Mutational analysis of a minibinder against a Streptomycetaceae carrier domain-containing protein

Target sequence: MYDILTSILTSRFRVKPELIRPDAPVRALGLDSLFMVELSLVLRKDPGVHVEVGDLLGADTLAELARAIERKHHASA

Starting binder sequence, 82 residues: SRRATIEALKNGGFNDDSIIALYILALELGAEDEFYDAFEKYLEYVEENGIEDREERYKIADKYAKELLKKFEKLDEKQENQ

Co-folded model of the target and the binder:
Amino acid sequence: MYDILTSILTSRFRVKPELIRPDAPVRALGLDSLFMVELSLVLRKDPGVHVEVGDLLGADTLAELARAIERKHHASA
Amino acid sequence: SRRATIEALKNGGFNDDSIIALYILALELGAEDEFYDAFEKYLEYVEENGIEDREERYKIADKYAKELLKKFEKLDEKQENQ
Repeated sequence: MYDILTSILTSRFRVKPELIRPDAPVRALGLDSLFMVELSLVLRKDPGVHVEVGDLLGADTLAELARAIERKHHASA
Repeated sequence: SRRATIEALKNGGFNDDSIIALYILALELGAEDEFYDAFEKYLEYVEENGIEDREERYKIADKYAKELLKKFEKLDEKQENQ
């Protein structure tokens, strides 16, 4: 899930690759609540993972964000 | 109160806190589907038109949020009249 997340960040949200690391704070990358809504919608379409905005808002780092998505991907399976 | 939150969102600028409040309203009203439908249309619009500027995206999201709020207001009135 982390690799998929970093691909979305660089391609859709124009996050500079040199700022991407597992411990990067989401707020330091400028990833706000509108981003989390947009991310939830992107993930539902491709790769087809259903996450709630509330699941994403609790993440402080990219690694935590990826784990939150991973938990929902496995629960959906 | 939900009514006070709806009025504040109708009259205020649209920012990060506004989105969180709107999501919480959706949960309280049982209207999550309406929330995601509104923002799906928002996202489709900005992607189709190549709009990437974050300030511009917030202004556009505000328009879709205002339409969603009309639905929430009706739902809130219905529940209050129960």

The site on the target, a carrier domain-containing protein from Streptomycetaceae, is mostly helical. Its nonpolar residues L34, V37, L41 and V53 are accompanied by polar and charged ones, including R12, D32, S33, E38, R44 and E52. The binder meets it with helices 2, 3 and 4. All structures and binding effects here are computed, not measured. Mutated positions always belong to the binder, and each mutant is compared with the working design, the best so far.

Following L to F at position 43 and E to Y at position 52, the binder is predicted to hold the target about as tightly as before. On helix 3, F43 keeps the leucine's packing against target E38 and L41 and extends to target V42. In the binder's loop, Y52 rests on target R14, which the glutamate only grazed. Neither mutation is retained.

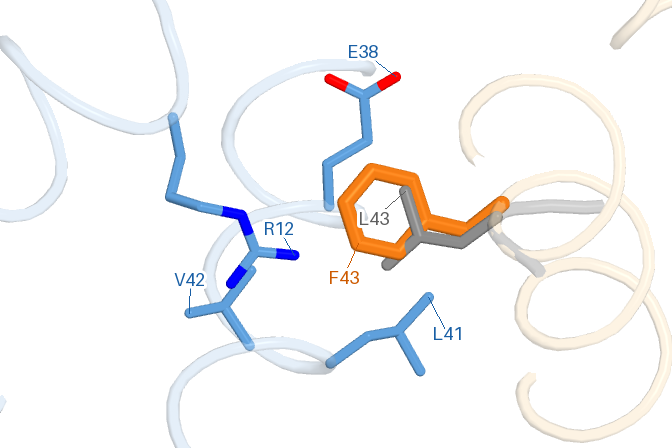
L to F at position 43 near target R12, E38, L41 and V42, with the old side chain gray, the new one orange and target residues blue. Here and below, any dashes link polar atoms that lie close in one sampled model; the text follows the consensus of the predictions, so the two can differ.

The predicted outcome of L to Y at position 43 with R to K at position 54 is no appreciable change. Y43 packs much as phenylalanine did, suggesting room for a ring. On helix 4, K54 keeps the salt bridge to target D32 but trades the one to target E38 for a hydrogen bond to the target G30 backbone.

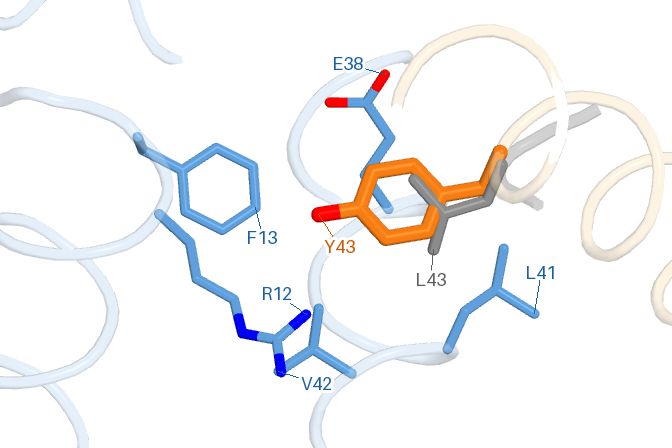
L to Y at position 43, with target R12, F13, E38, L41 and V42.

On the computed evidence, combining E to D at position 47, E to Y at position 52 and R to S at position 54 is neutral for binding. The shorter D47 still pairs with target R12, and Y52 again lies against target R14. S54 gives up the arginine's salt bridges, which therefore appear dispensable in this combination.

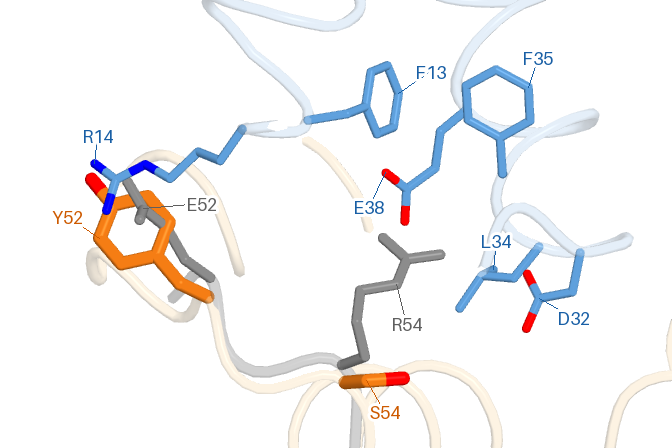
R to S at position 54 and E to Y at position 52, with target R14, D32 and E38.

According to the structural model, F to M at position 35, E to D at position 52 and R to Q at position 54 leave binding essentially unaffected. M35, on helix 3, loses the ring's packing on target V37, and D52 has no steady partner. Q54 hydrogen-bonds to target D32 in place of the salt bridges.

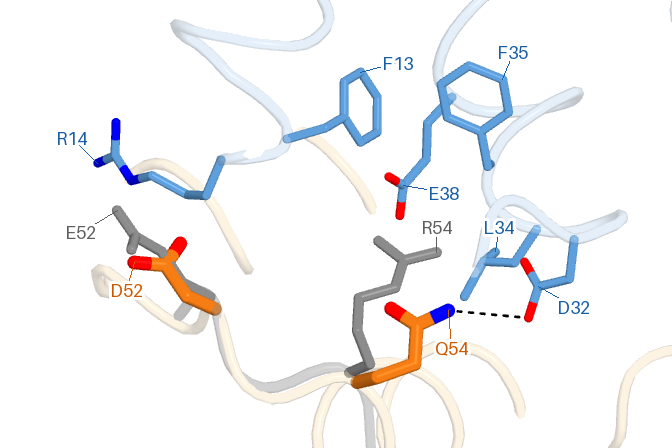
R to Q at position 54 and E to D at position 52, with target R14, D32 and E38.

Versus the working design, the mutant with F to R at position 35 and F to L at position 39 is predicted to be the weaker binder. Both rings lay against target V37. L39 keeps that contact and adds target L41, but R35 only brushes target E52 and V53. Binder D16 and Y36 also lose hydrogen bonds to the target backbone. Removing both rings may loosen the fit, though neither mutation is isolated.

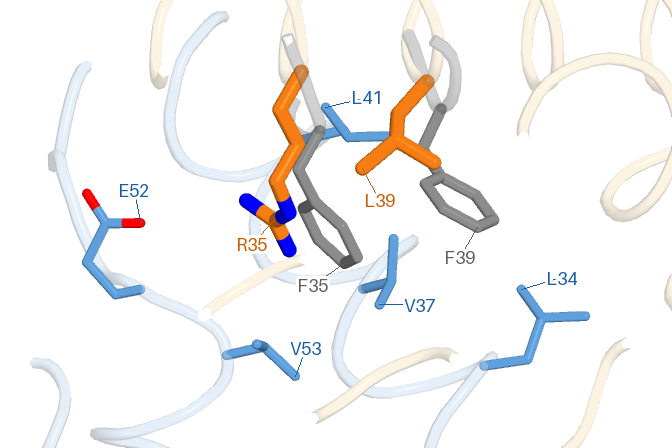
F to L at position 39 and F to R at position 35, with target V37, L41, E52 and V53.

With Y to R at position 36 and E to R at position 40, both on helix 3, predicted binding stays about level. Y36 packed on target R44, E52 and V53, hydrogen-bonding to E52 and the V53 backbone. R36 still lies against target R44 despite their like charges and forms a salt bridge with target E52, which may compensate. Position 40 remains marginal.

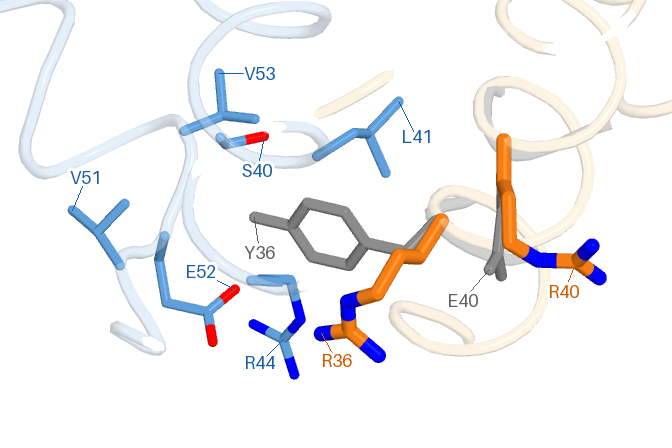
Y to R at position 36 and E to R at position 40, with target L41, R44, E52 and V53.

For E to D at position 40 and E to A at position 55, the computed result is little change in engagement. D40 gains a salt bridge to target K45, where the glutamate merely skimmed target L41. Position 55, on helix 4, has no steady contact either way. The new charge pair brings no evident benefit.

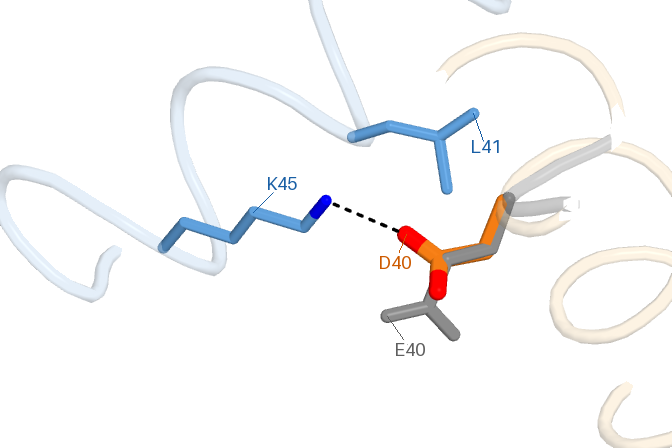
E to D at position 40, with target L41 and K45.

Taken together, I to L at position 19, E to D at position 52 and Y to L at position 58 look neutral for predicted binding. On helix 2, L19 adds target V37 to its packing on S33 and L34, while D52 pairs with target R14. On helix 4, L58 loses the tyrosine's hydrogen bond and packing with target D32 but still covers target L34, perhaps the more important role.

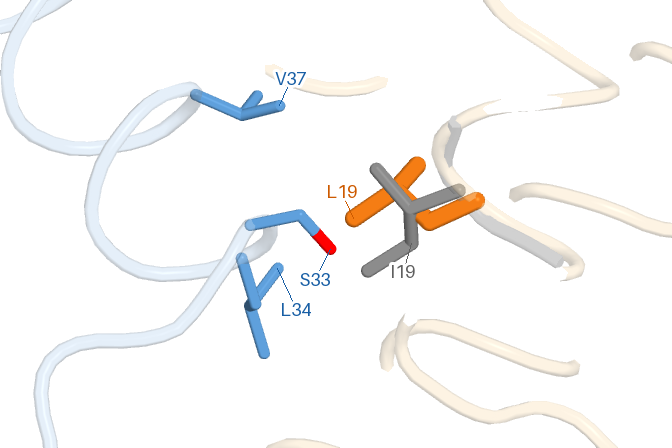
I to L at position 19, with target S33, L34 and V37.

In the model, F to Y at position 35, E to L at position 47 and R to K at position 57 have little effect on binding. Y35 only grazes target V37, and L47 cannot form the salt bridge to target R12. K57, on helix 4, preserves the pairing with target E38, although binder R54 loses its own. A positive charge at position 57 may be enough there.

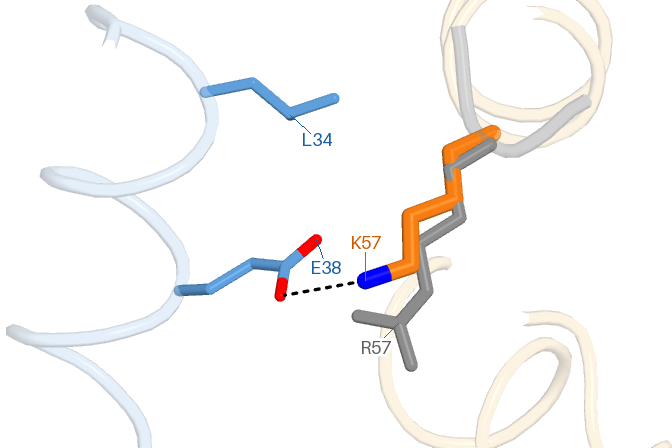
R to K at position 57, with target L34 and E38.

Against the working design, D to S at position 16 with A to G at position 61 is predicted to give an equally good binder. S16, on helix 2, still hydrogen-bonds to target S33 and removes a negative charge close to target D32. G61 loses a faint touch on target L34. Either small polar residue seems able to serve at position 16.

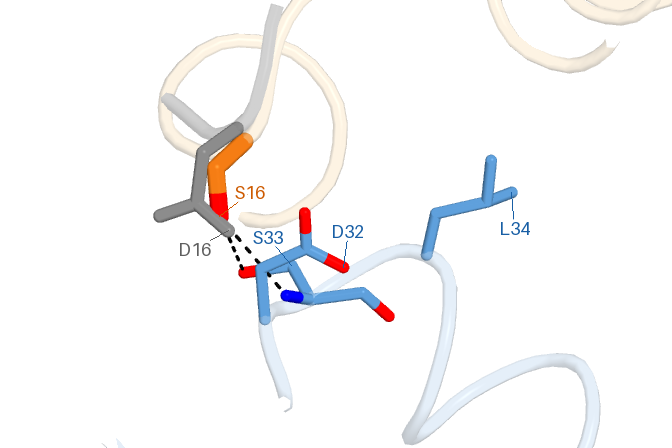
D to S at position 16, with target D32, S33 and L34.

After D to E at position 17 and E to K at position 48, the binder is expected to bind about as tightly as before. Neither position, on helices 2 and 3 respectively, contacts the target steadily before or after, which probably explains why even a charge reversal is tolerated. The working design is still the starting sequence.

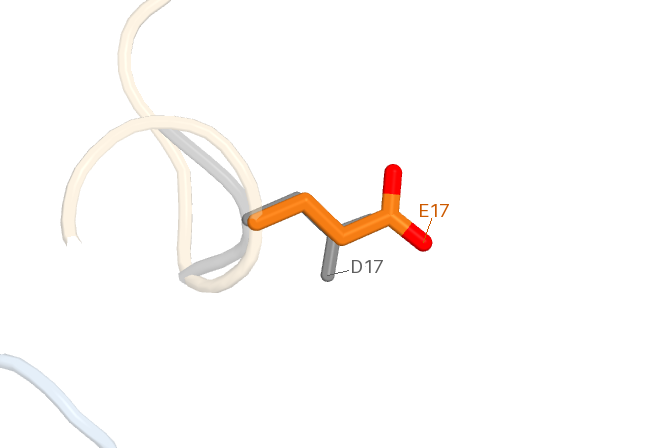
D to E at position 17, with no target residue close enough to draw.

The predicted outcome of F to L at position 39, R to Q at position 54 and Y to H at position 58 is a loss of binding. L39 touches target E38 and L41 as well as V37. Q54 replaces its salt bridges with a hydrogen bond to the target G30 backbone, and H58 keeps the hydrogen bond to target D32 but no longer packs on it. L39 has now appeared twice in weaker mutants, suggesting a preference for the ring, although other mutations accompany it each time.

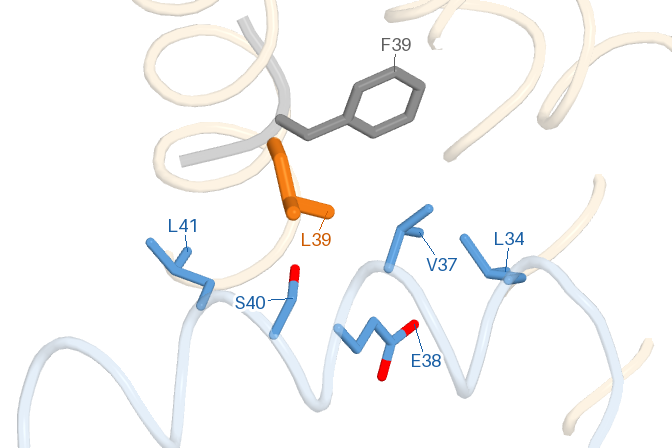
F to L at position 39, with target L34, V37, E38, S40 and L41.

By computation, F to E at position 35 with Y to D at position 58 is a large loss for binding. The complex cannot be modelled reliably, so the new contacts are unknown. Acids replace rings that covered target V37 and L34, and D58 would sit near target D32. Burial of charge and repulsion are plausible causes.

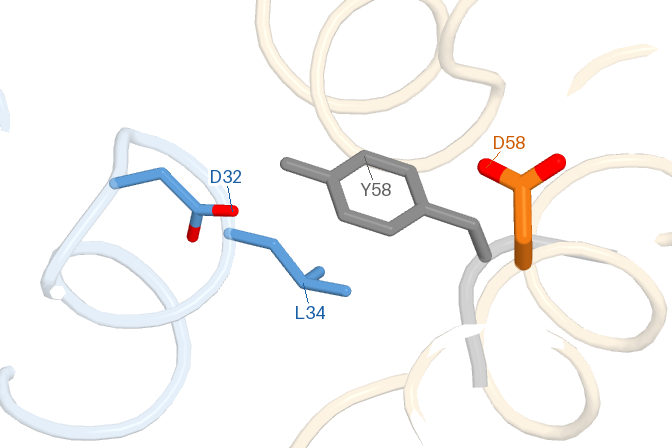
Y to D at position 58, laid onto the earlier design's pose, with target D32 and L34.

According to the structural model, R to P at position 2, I to V at position 19 and N to S at position 81 increase binding. Positions 2 and 81, near the chain ends, have no steady target contact. V19 keeps the packing on target S33 and L34, while binder I20 gains target S33 and binder F39 and A61 gain target L34. The smaller valine may let its neighbors settle closer, but its contribution is not isolated. This mutant becomes the working design.

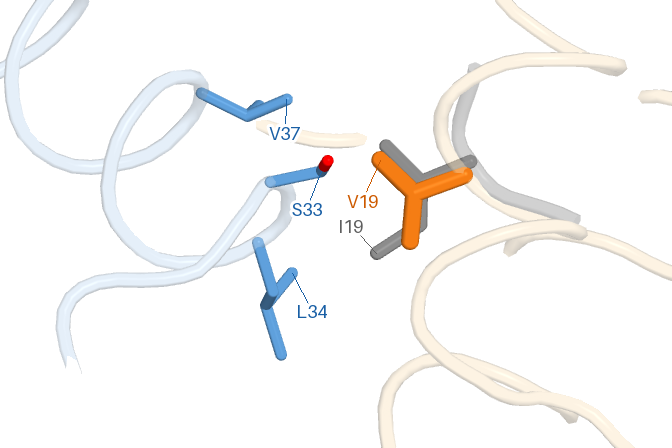
I to V at position 19, with target S33, L34 and V37.

Relative to this new working design, V to I at position 19, Y to L at position 36 and K to E at position 78 are predicted to give a weaker binder. I19 touches the same target residues as valine, and position 78 touches none. L36 packs only on target L41, abandoning target R44, E52 and V53. That is a likely cause, though reverting position 19 may contribute.

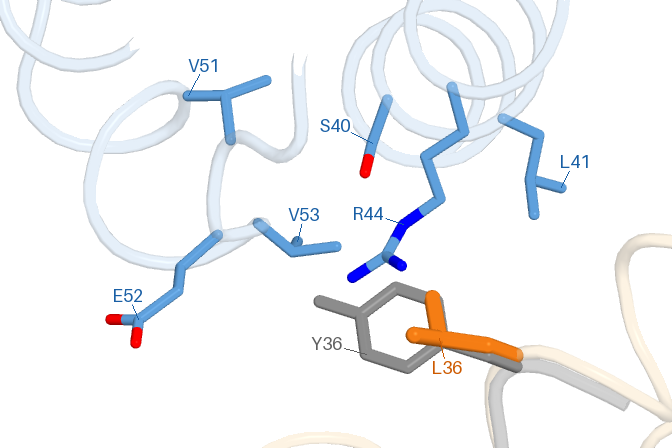
Y to L at position 36, with target L41, R44, E52 and V53.

Following Y to S at position 36, E to W at position 40 and Y to H at position 42, the binder is predicted to bind less tightly. On helix 3, H42 preserves the tyrosine's packing on target L34 and E38 and its hydrogen bond to E38, while W40 packs on target L41. S36 appears too short to reach target E52 and V53, making it the likeliest cause.

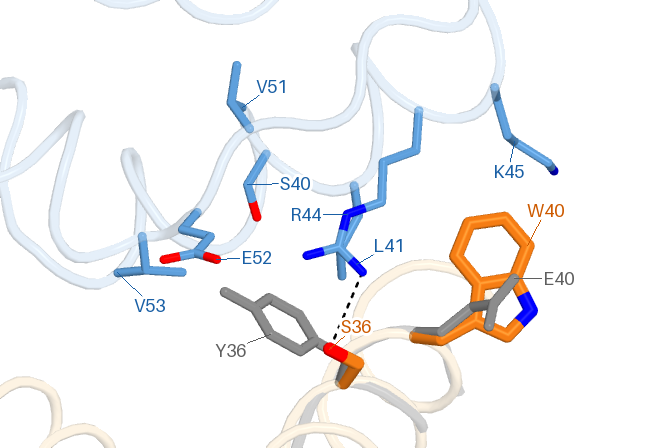
Y to S at position 36 and E to W at position 40, with target L41, R44, K45, E52 and V53.

The computed outcome of Y to F at position 36 with E to P at position 47 is reduced engagement. F36 still packs on target R44 and V53 but lacks the hydroxyl for hydrogen bonding. P47 loses the salt bridge to target R12, and binder Y23 loses its hold on target G54. Since leucine was tolerated at position 47, the missing hydroxyl or proline's distortion of helix 3 seems a better explanation than the lost charge.

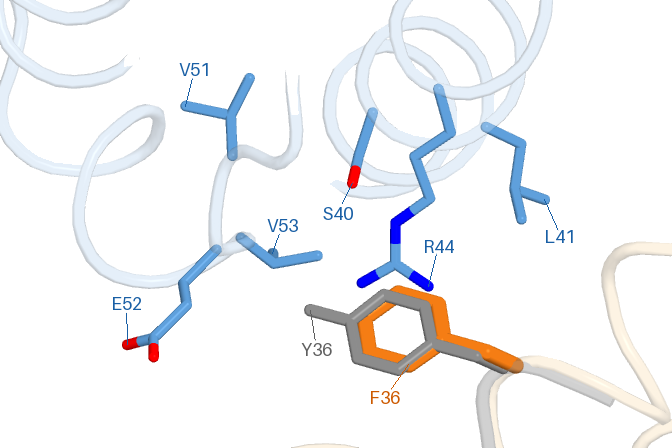
Y to F at position 36, with target L41, R44, E52 and V53.

On the computed evidence, F to L at position 14 with L to I at position 75 is a gain for binding. Neither position, in a loop and helix 4 respectively, contacts the target steadily. The backbone of binder D16 gains a hydrogen bond to target S33, while binder V19 loses its packing on target L34. These shifts do not clearly explain the gain. Both mutations join the working design.

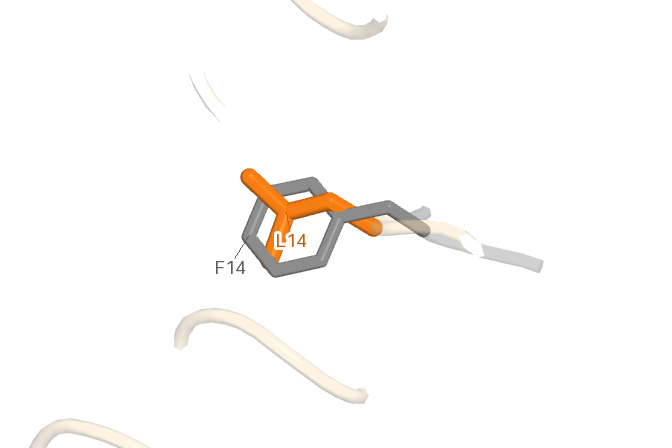
F to L at position 14, with no target residue close enough to draw.

In the model, Y to Q at position 42, L to E at position 43 and E to G at position 52 decrease binding. Q42 keeps the hydrogen bond to target E38 but loses the ring's packing. E43 exchanges packing on target E38 and L41 for salt bridges to target R12 and K45, and G52 gives up a salt bridge to target R14. The new charge pairs apparently cannot offset these losses.

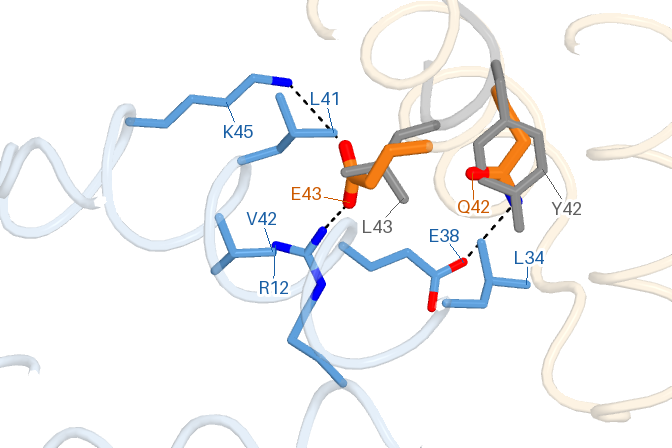
L to E at position 43 and Y to Q at position 42, with target R12, L34, E38, L41, V42 and K45.

The best design overall carries P2, L14, V19, I75 and S81 and is predicted to bind far better than the start, with a confidently modelled interface.

Final binder sequence: SPRATIEALKNGGLNDDSVIALYILALELGAEDEFYDAFEKYLEYVEENGIEDREERYKIADKYAKELLKKFEKIDEKQESQ

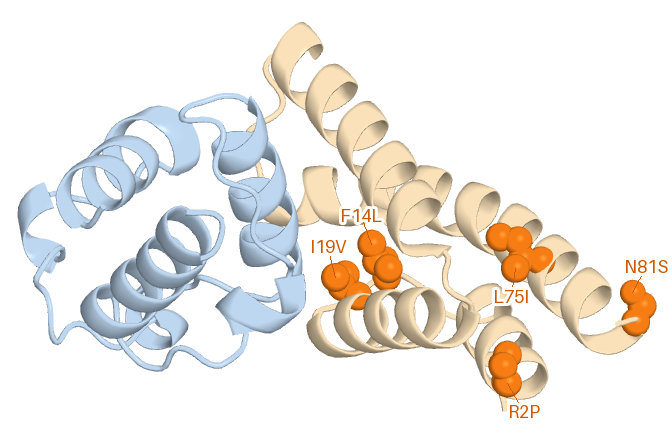
The final complex, with the target pale blue, the binder pale orange and side chains that differ from the start as orange spheres.

The predictions favor nonpolar cover over target L34, V37 and L41, with the caveat that every mutant combines mutations. In the binder, this means phenylalanine at position 39, a ring at 42, leucine or an aromatic residue at 43, and tyrosine or leucine at 58. Position 36 appears to need a long side chain with a polar tip that reaches target E52, either tyrosine or arginine. A small polar residue at 16, with V19 and I20, suits target S33, while binder Y23 holds target V53 and G54 and a basic residue at 57 pairs with target E38.

Salt bridges from binder positions 40, 47, 52 and 54 appear optional, whereas changes away from the contact surface can matter. The predictions argue against charges at 35, acids at 43 or 58, leucine at 39, proline at 47, and short or purely nonpolar side chains at 36.